# Mutating a minibinder against a streptococcal Rrf2 regulator

The target was an Rrf2 family transcriptional regulator from Streptococcus.

Target sequence: MQISNRFSIGVHILVLVALQEEAEILTSEGLAASVGVNPVIVRKVMSQLRQAQLIQTRQGLAGIELGREPAAISLFDIYQATGGIGADKLFRYHDAPNPQCEVGRTIHGVLDHHLQEVQAAMEAPLKQQSLADILKTSQEKQKG

Starting binder: SEERREFAKEALNTMKILMMLLINQGDSEADRAQLRTLFRAYKYVYEELKKFGDPDAKFFEEYLREFEAALNN

Structure prediction before any mutation:
């Protein structure tokens, strides 16, 4: 069983758009076939990418193009756009649901430290890697 | 909770992608340092998912072994 998330789906879609695949492939159905997910999910992710201005409609023609150069699209931009909970929301233990019981929730304090480490470990490389880096890696794999 | 498990799996998938990118970029000291930091975070979240008894932990265990091997080279 393959486990897919909206972040990885967003990266895949943006790669296909950046490679300027045929318009038939860049439909929700074509993308769903390529990515291997339901077209409803693809439409949701495409809407998220468009709202974040990572894709846009080509002027005067049918089709989709990137909203920015690949080097200007960080993986963090994609993570945020696709509803990946940002670093401040990855684990919600920072916002204790019952602050009046904070004394009895010492275990949450320990877990918050580890979750902060996870959050920090992800944020730096997400912000340092771009769609351009993904494209370079993908093309190298195809050429061997 | 189920919501927490789903967030854990999203984090694991994201870290998996990042580690694969770092491995393909080469062996600079900076890349290896980031890879070690990501591996520690990945292992931590994987162990938490495993404690919940989530059947998808087996999928992430396979990647854990691959990443550990890459770090030991």
């Amino acid at each position: 069983m393959q486990i897919s998330n909206r972040f990885s789906i967003g990266v895949h879609i943006l790669v296909l758009v950046a490679l300027q695949e045929e318009a038939e492939i860049l439909t929700s159905e074509g993308l769903a076939a390529s990515v291997g997910v339901n077209p409803v999910i693809v439409r949701k992710v495409m809407s998220q990418l468009r709202q974040a201005q990572l894709i846009q409609t080509r002027q005067g023609l049918a089709g989709i193009e990137l909203g920015r150069e690949p080097a200007a699209i960080s993986l963090f931009d994609i993570y945020q756009a696709t509803g990946g909970i940002g670093a401040d929301k990855l684990f919600r233990y920072h916002d204790a649901p019952n602050p009046q019981c904070e004394v009895g929730r010492t275990i949450h304090g320990v877990l918050d430290h580890h979750l902060q480490e996870v959050q920090a470990a992800m944020e730096a490389p997400l912000k340092q890697q771009s769609l351009a880096d993904i494209l370079k890696t993908s093309q190298e794999k195809q050429k061997g | 909770s189920e919501e927490r498990r789903e967030f854990a799996k999203e984090a694991l998938n994201t870290m998996k992608i990042l580690m694969m990118l770092l491995i393909n970029q080469g062996d600079s000291e900076a890349d290896r340092a980031q890879l070690r930091t990501l591996f520690r975070a990945y292992k931590y979240v994987y162990e938490e998912l495993k404690k919940f008894g989530d059947p998808d932990a087996k999928f992430f265990e396979e990647y854990l072994r691959e990443f550990e091997a890459a770090l030991n080279n």

All structures and outcomes here were predicted by a model, and none was tested in an experiment.

## E10D

Binder E10, in the first helix, lay against target N5 and shared a backbone hydrogen bond with it. Under the E10D variant, interaction with the target was predicted to be favoured, and this candidate became the parent, the design on which further mutations were made. D10 kept the backbone bond and added side-chain hydrogen bonding to N5, while binder T14 also began bonding to N5. The shorter side chain probably placed the carboxylate better for the asparagine's amide.

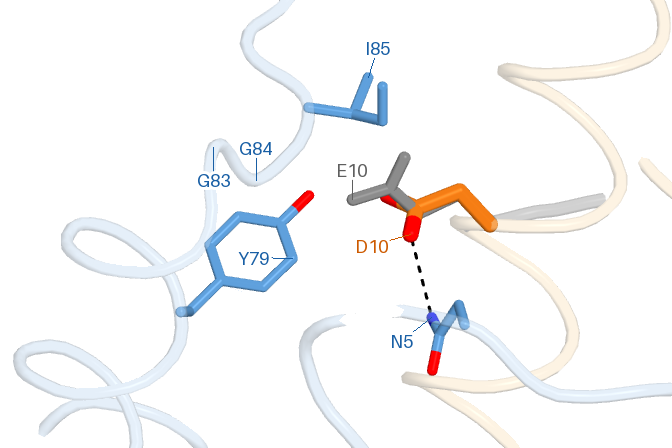
E10D beside target N5, Y79 and I85, with the old side chain in gray, the new one in orange and target residues in blue. The close-ups each come from a single predicted structure, whose polar contacts are dashed; the text counts only contacts that most of the models share.

## F7Y, L22H and F59W

Binder F7 rested on target I85, K89 and L90, L22 grazed target Q129, and F59 met target I3. With these mutations on the binder, predicted affinity decreased relative to the parent. Y7 kept I85 and L90 but lost K89, H22 only brushed P125, and W59 stayed on I3. The larger rings apparently found little new surface, though no single mutation could be blamed.

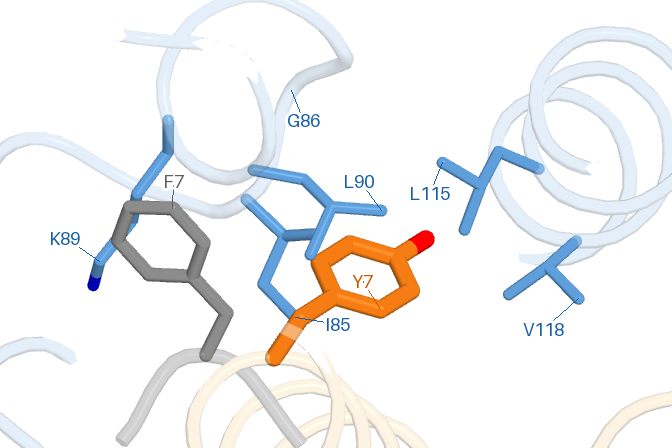
F7Y with target I85, K89 and L90.

## E3Q, N13Q and D56E

Binder E3 had no lasting contact, N13 lay against target S4 and N5, and D56 touched target I3. In this variant, the binder's modelled hold on the target was essentially unchanged, and the parent stayed. Q3 grazed V103, Q13 kept only N5, E56 left I3, and binder F7 lost K89. The lost contacts seemed to contribute little.

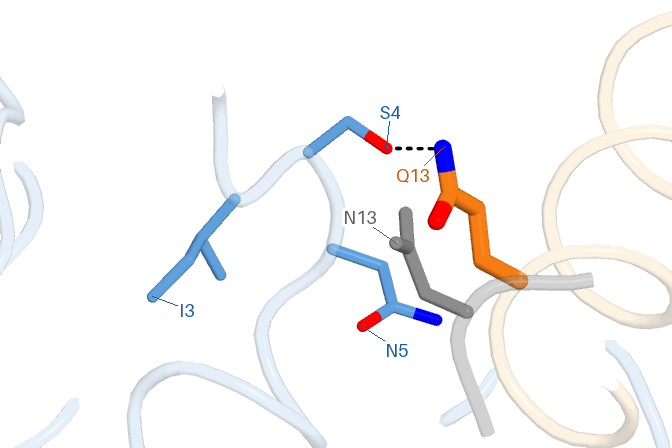
N13Q with target I3, S4 and N5.

## D10E, N13E, L38V and V45E

Binder D10 bonded to target N5, and N13 touched S4 and N5. In the second helix, L38 covered target A121 and P125, and V45 met V118. Under this variant, interaction was predicted to be disfavoured. E10 gave up the side-chain bond, E13 lay on N5 and S8, V38 barely reached its partners, and E45 put a charge against hydrophobic V118. Undoing E10D probably contributed, and new contacts from binder R4 and F7 to target L115 did not compensate.

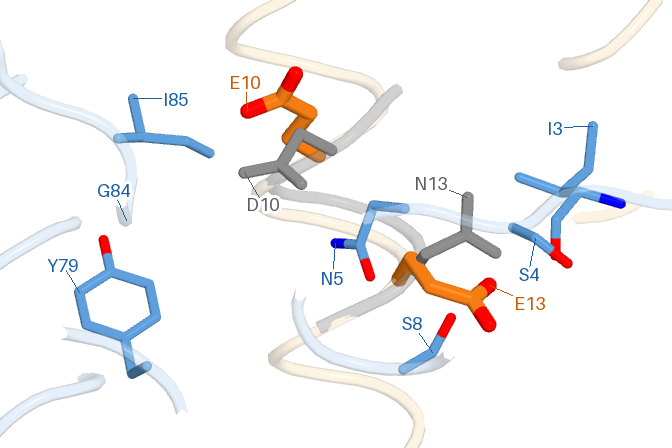
D10E and N13E with target S4, N5, S8 and I85.

## F59Y

Binder F59, in the third helix, leaned on target I3. With F59Y on the binder, predicted affinity roughly matched the parent's, and the mutation was not kept. Tyrosine made the same contact, suggesting that its hydroxyl neither helped nor interfered.

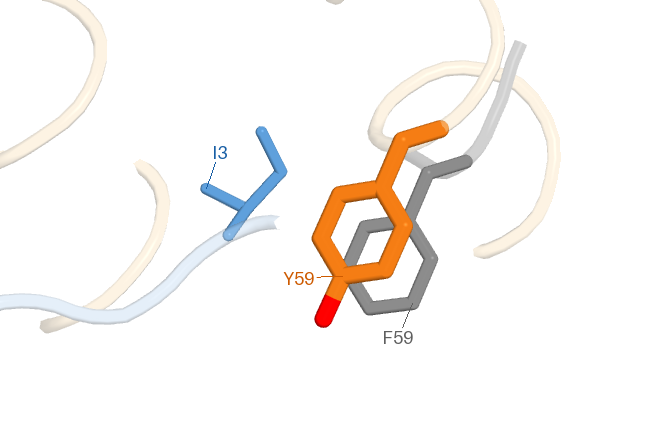
F59Y with target I3.

## E3D, T14V, D56E and F59Y

Binder T14 bonded to target N5 and sat against target F7, Y79 and M122. Binder E3 had no regular partner, while D56 and F59 touched target I3. In this variant, the binder's predicted hold was stronger, and it became the parent.

V14 gave up the hydrogen bond but added L126 to its neighbours. D3 skimmed I85, E56 and Y59 left I3, and D10 lost its backbone bond. Valine has threonine's shape with a methyl in place of the hydroxyl, which plausibly suited this largely hydrophobic pocket, although T14V was never tried alone.

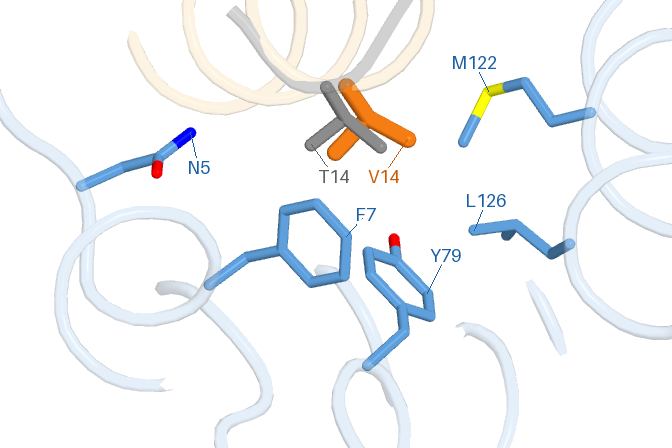
T14V among target N5, F7, Y79, M122 and L126.

## L18I, N24R, E56I and F60Q

Binder L18 nestled against target P125 and L126, and N24 touched target T137. Binder E56 and F60 had no persistent contact in this parent. Under this variant, interaction was predicted to be strongly disfavoured. I18 and R24 kept the same partners, I56 and Q60 found none, and binder F7 and M15 even gained target V118. The contacts did not explain so large a loss.

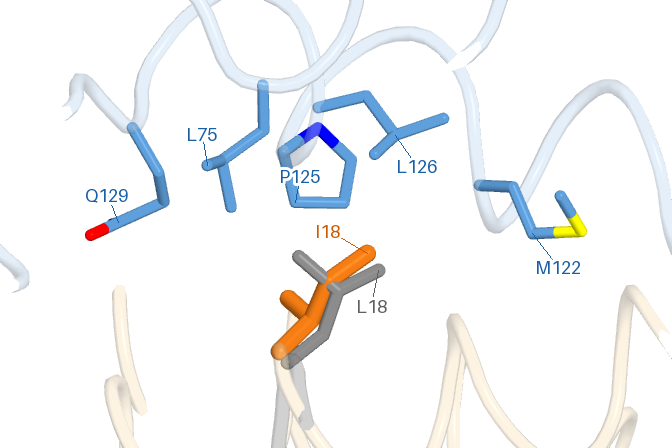
L18I with target M122, P125 and L126.

## N13M

Binder N13 touched target N5. With N13M on the binder, computed affinity stayed level with the parent's, so the parent was retained. Methionine reached I3 as well as N5, and binder D3 formed a salt bridge with target K89. These contacts may have been too exposed to add much.

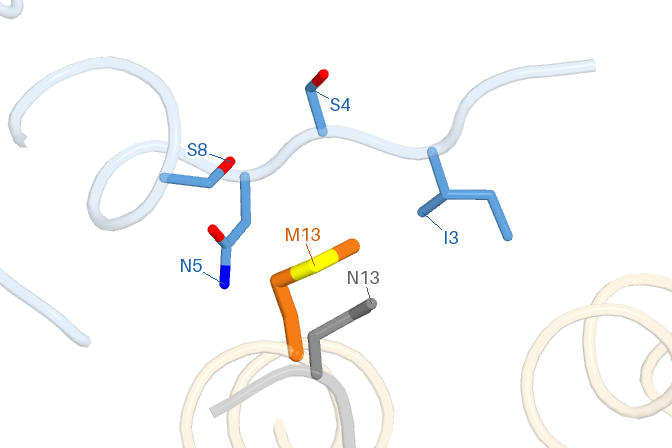
N13M with target I3, S4, N5 and S8.

## L18I

This candidate changed only binder L18, which lay on target P125 and L126. In the L18I variant, the predicted hold was weaker. Isoleucine kept both partners, while binder T37 lost target A121 and binder F7 gained I85. Branching closer to the backbone probably made a poorer fit than leucine's. The loss was smaller than in the earlier combination, so its companions there probably did harm too.

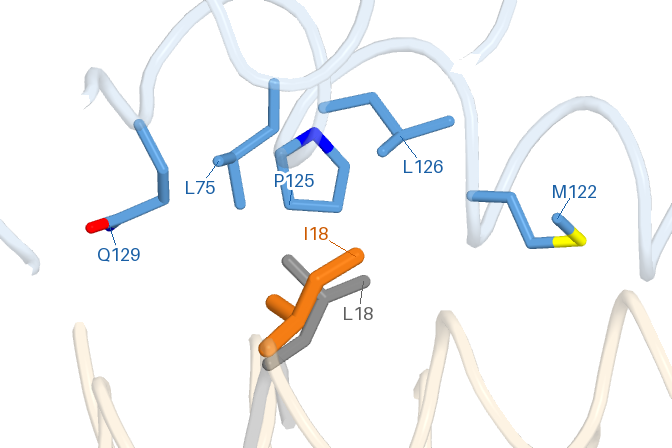
L18I with target L75, P125 and L126.

## D3F, A8L and N13M

Binder D3 skimmed target I85, A8 had no lasting contact, and N13 touched target N5. Under this variant, interaction was predicted to be favoured, and it became the parent. F3 settled against K89 and Y93, L8 brushed L115, and M13 spanned I3, N5 and S8. Binder M15 also gained target V118. Since N13M alone had made little difference, the benefit probably involved the added hydrophobic bulk at binder positions 3 or 8.

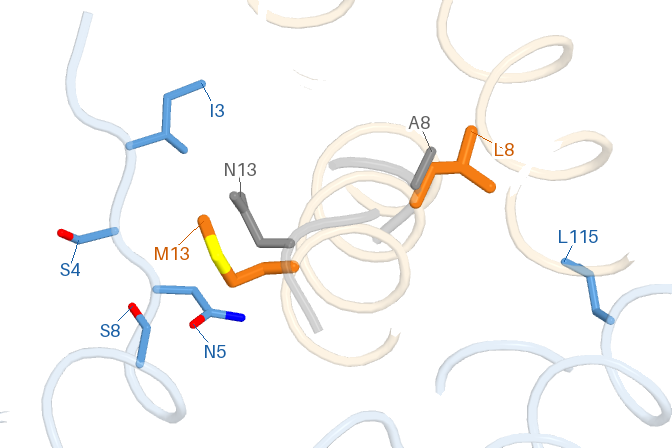
N13M and A8L with target I3, N5, S8 and L115.

## N24A

Binder N24 rested on target T137. With N24A on the binder, predicted affinity was about equal to the parent's, and the mutation was set aside. Alanine scarcely reached T137, while binder F3 gained target I85. The asparagine's contact appeared dispensable.

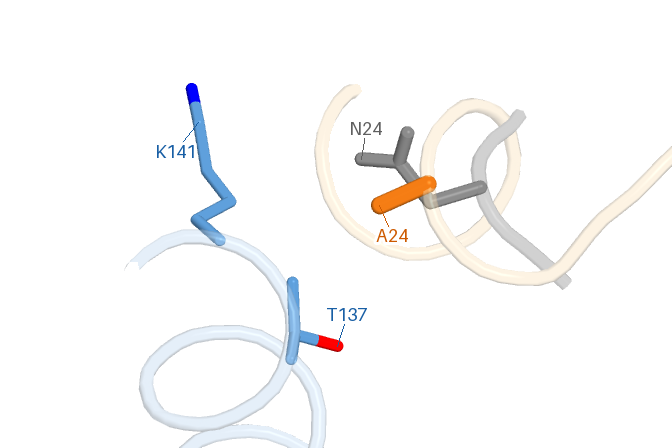
N24A with target T137 and K141.

## R4L, M13Q, M20L and Q34L

Binder R4 lightly touched target Y93, L111 and L115, and M13 spanned target I3, N5 and S8. Binder M20 grazed target K141, and Q34 hydrogen-bonded to target Q128. In this variant, the modelled hold was far weaker.

L4 lay on Y93, Q13 kept only N5, L20 lost contact, and L34 only brushed P125 and Q128. Binder N24 also left T137. Leucine's side chain cannot hydrogen-bond, so losing the link to Q128 was a plausible cause, but it was not isolated.

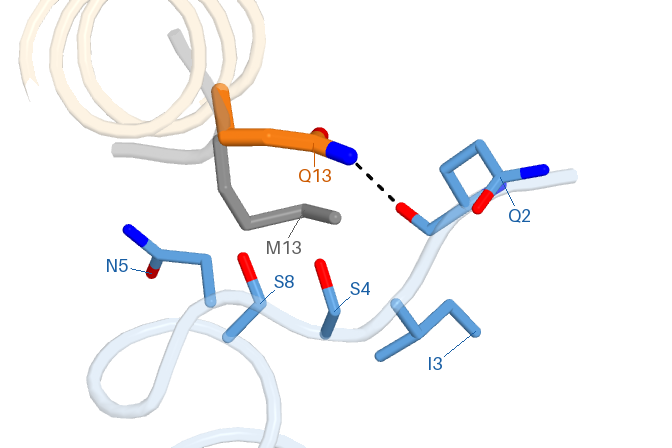
M13Q with target I3, N5 and S8.

## N24A, F52M and F60Y

Binder N24 touched target T137, F52 had no regular partner, and F60 lay on target I3 in this parent. Under this variant, interaction was predicted to be favoured, and it became the parent. A24 and Y60 kept only faint contacts, and M52 made none. Elsewhere, binder F3 gained target I85 and binder F7 gained V118. N24A alone had been neutral, so F52M or F60Y may have helped indirectly by adjusting how the helices sat.

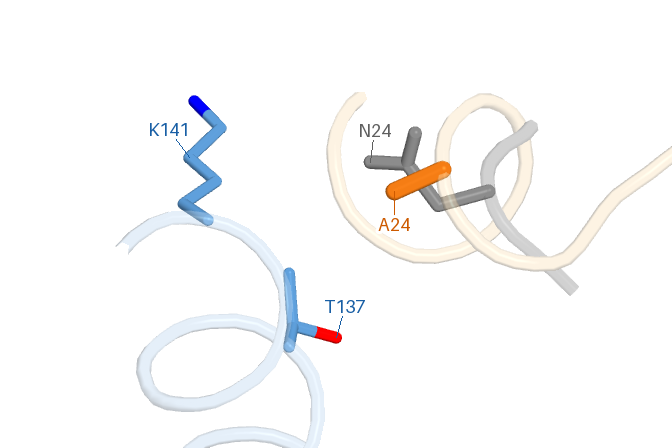
N24A with target T137 and K141.

## A24Q

Binder A24 just reached target T137. With A24Q on the binder, predicted affinity was comparable to the parent's, and alanine stayed. Glutamine restored fuller contact with T137, again suggesting that this contact mattered little.

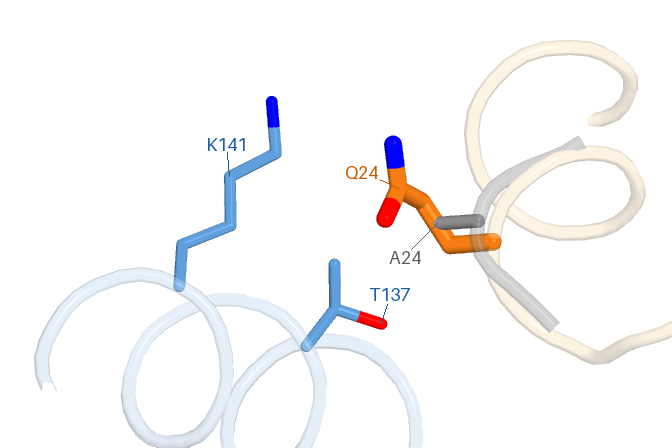
A24Q with target T137 and K141.

## L18A

Binder L18 still sat against target P125 and L126. In the L18A variant, the predicted hold was much weaker. Alanine touched M122 instead, and the binder shifted on the target. Binder F3 lost I85, binder F7 lost L115 and V118, and binder R4 came near the like charge of target R92. Together with L18I, this suggested that leucine's size and shape both helped seat the first helix.

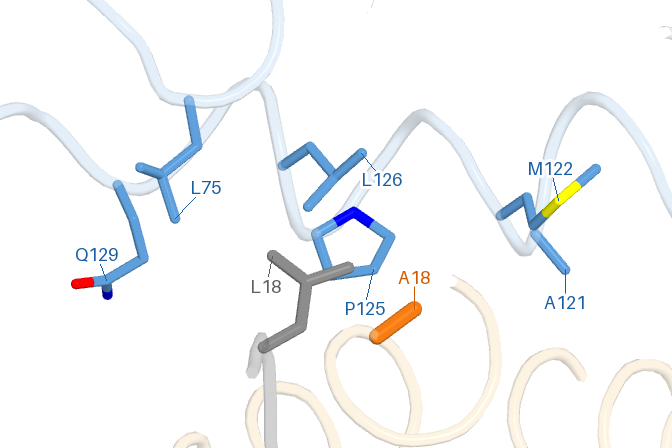
L18A with target M122, P125 and L126.

## F7V

Binder F7 lay on target L115 and V118. Under the F7V variant, interaction was predicted to be largely unaffected, and the parent stood. Valine met I85 and F91 instead, while binder L38 gained target A121 and binder A11 lost M122. Other hydrophobic contacts could apparently substitute for those of the ring.

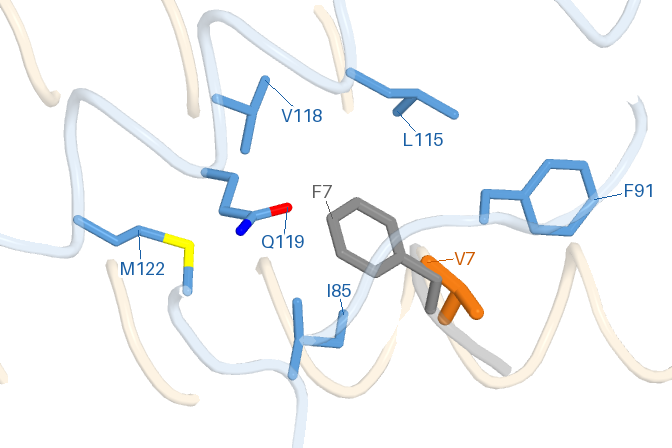
F7V with target I85, F91, L115 and V118.

## M15L, A24K and A41V

Binder M15 touched target V118 and M122, A24 grazed T137, and A41 faced V118. With these mutations on the binder, expected affinity was close to the parent's, and none was kept. L15 retained only M122, K24 rested on T137, and V41 stayed on V118. Binder Y59 gained target M1. The patch around V118 seemed to accept modest hydrophobic exchanges.

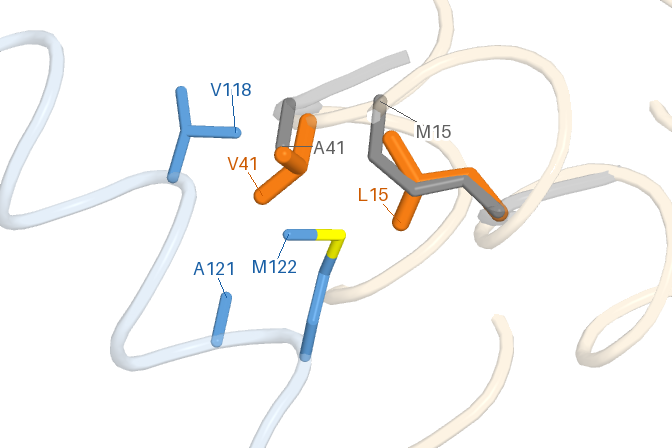
M15L and A41V with target V118, A121 and M122.

## Q34N, Y44F, K51A and E56I

Binder Q34 lay on target P125 and bonded to Q128. Binder Y44 touched target H114, K51 had no lasting contact, and E56 met target I3. In this variant, the modelled hold was about the same, leaving the parent in place.

N34 lost P125 but kept the bond to Q128, F44 added V118, A51 stayed clear of the target, and I56 remained on I3. Binder D10 regained its backbone bond to N5. The contrast with the Q34L combination was consistent with an amide being useful at position 34.

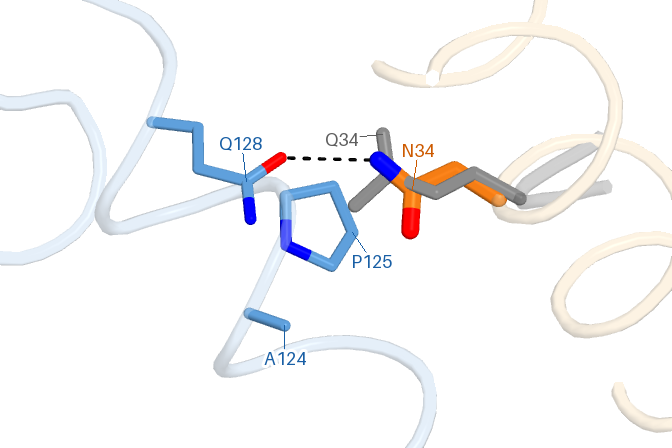
Q34N with target A124, P125 and Q128.

## F7Y, L22K and Y44A

Binder F7 lay on target L115 and V118, L22 grazed Q129, and Y44 touched H114. Under this variant, interaction was predicted to be little affected, and it was not adopted. Y7 met I85 and L115 and hydrogen-bonded to Q119, K22 brushed Q128 and Q129, and A44 hardly reached H114. Tyrosine was therefore tolerated at position 7 in this setting, and its new bond may have offset the lost ring at 44.

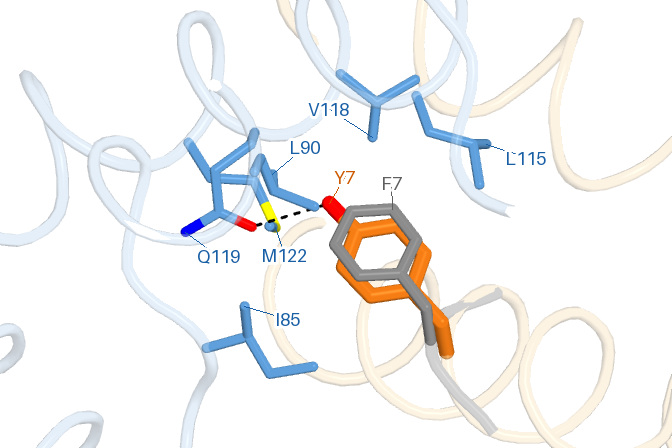
F7Y with target I85, L115, V118 and Q119.

## The final design

The best design overall was the candidate that introduced N24A, F52M and F60Y. Relative to the start it also carried E3F, A8L, E10D, N13M, T14V, D56E and F59Y. It was predicted to bind far better than the starting binder, with a confidently modelled interface.

Final binder: SEFRREFLKDALMVMKILMMLLIAQGDSEADRAQLRTLFRAYKYVYEELKKMGDPEAKYYEEYLREFEAALNN

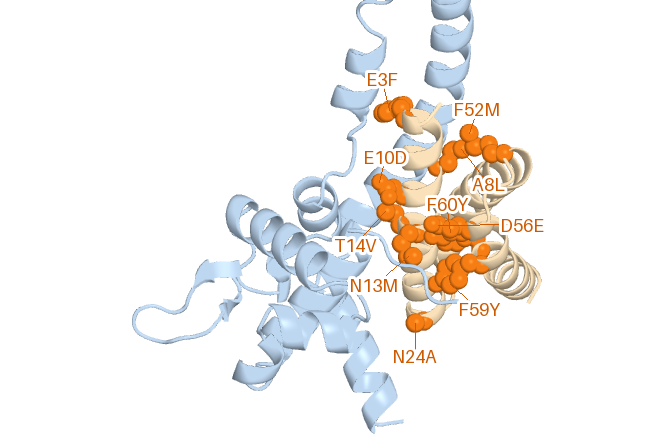
The final complex, with the target in pale blue, the binder in pale orange and side chains that differ from the start as orange spheres.

## What the predictions favoured

The predictions favoured a hydrophobic face on the binder's first helix. The best-supported requirement was leucine at 18, against target P125 and L126. Valine at 14 sat among target F7, Y79, M122 and L126, and phenylalanine at 3 covered target I85, L90 and Y93, though both arrived alongside other mutations. Binder M15, A41 and V45 surrounded target V118, while I17, L21 and L38 extended the hydrophobic contact. Binder position 7 accepted phenylalanine or valine, and tyrosine in one combination.

Among the polar contacts, the predictions favoured aspartate over glutamate at binder position 10, facing target N5. They were also consistent with keeping an amide at 34 for target Q128. Binder Q25 bonded to target Q129 but was never varied. Single mutations at binder positions 13, 24 and 59 made little difference.

The predictions argued most clearly against shrinking or rebranching L18 and against returning D10 to glutamate. Leucine at 34, valine at 38 and a charge at 45 also deserved caution, although each appeared only in a combination predicted to bind less well.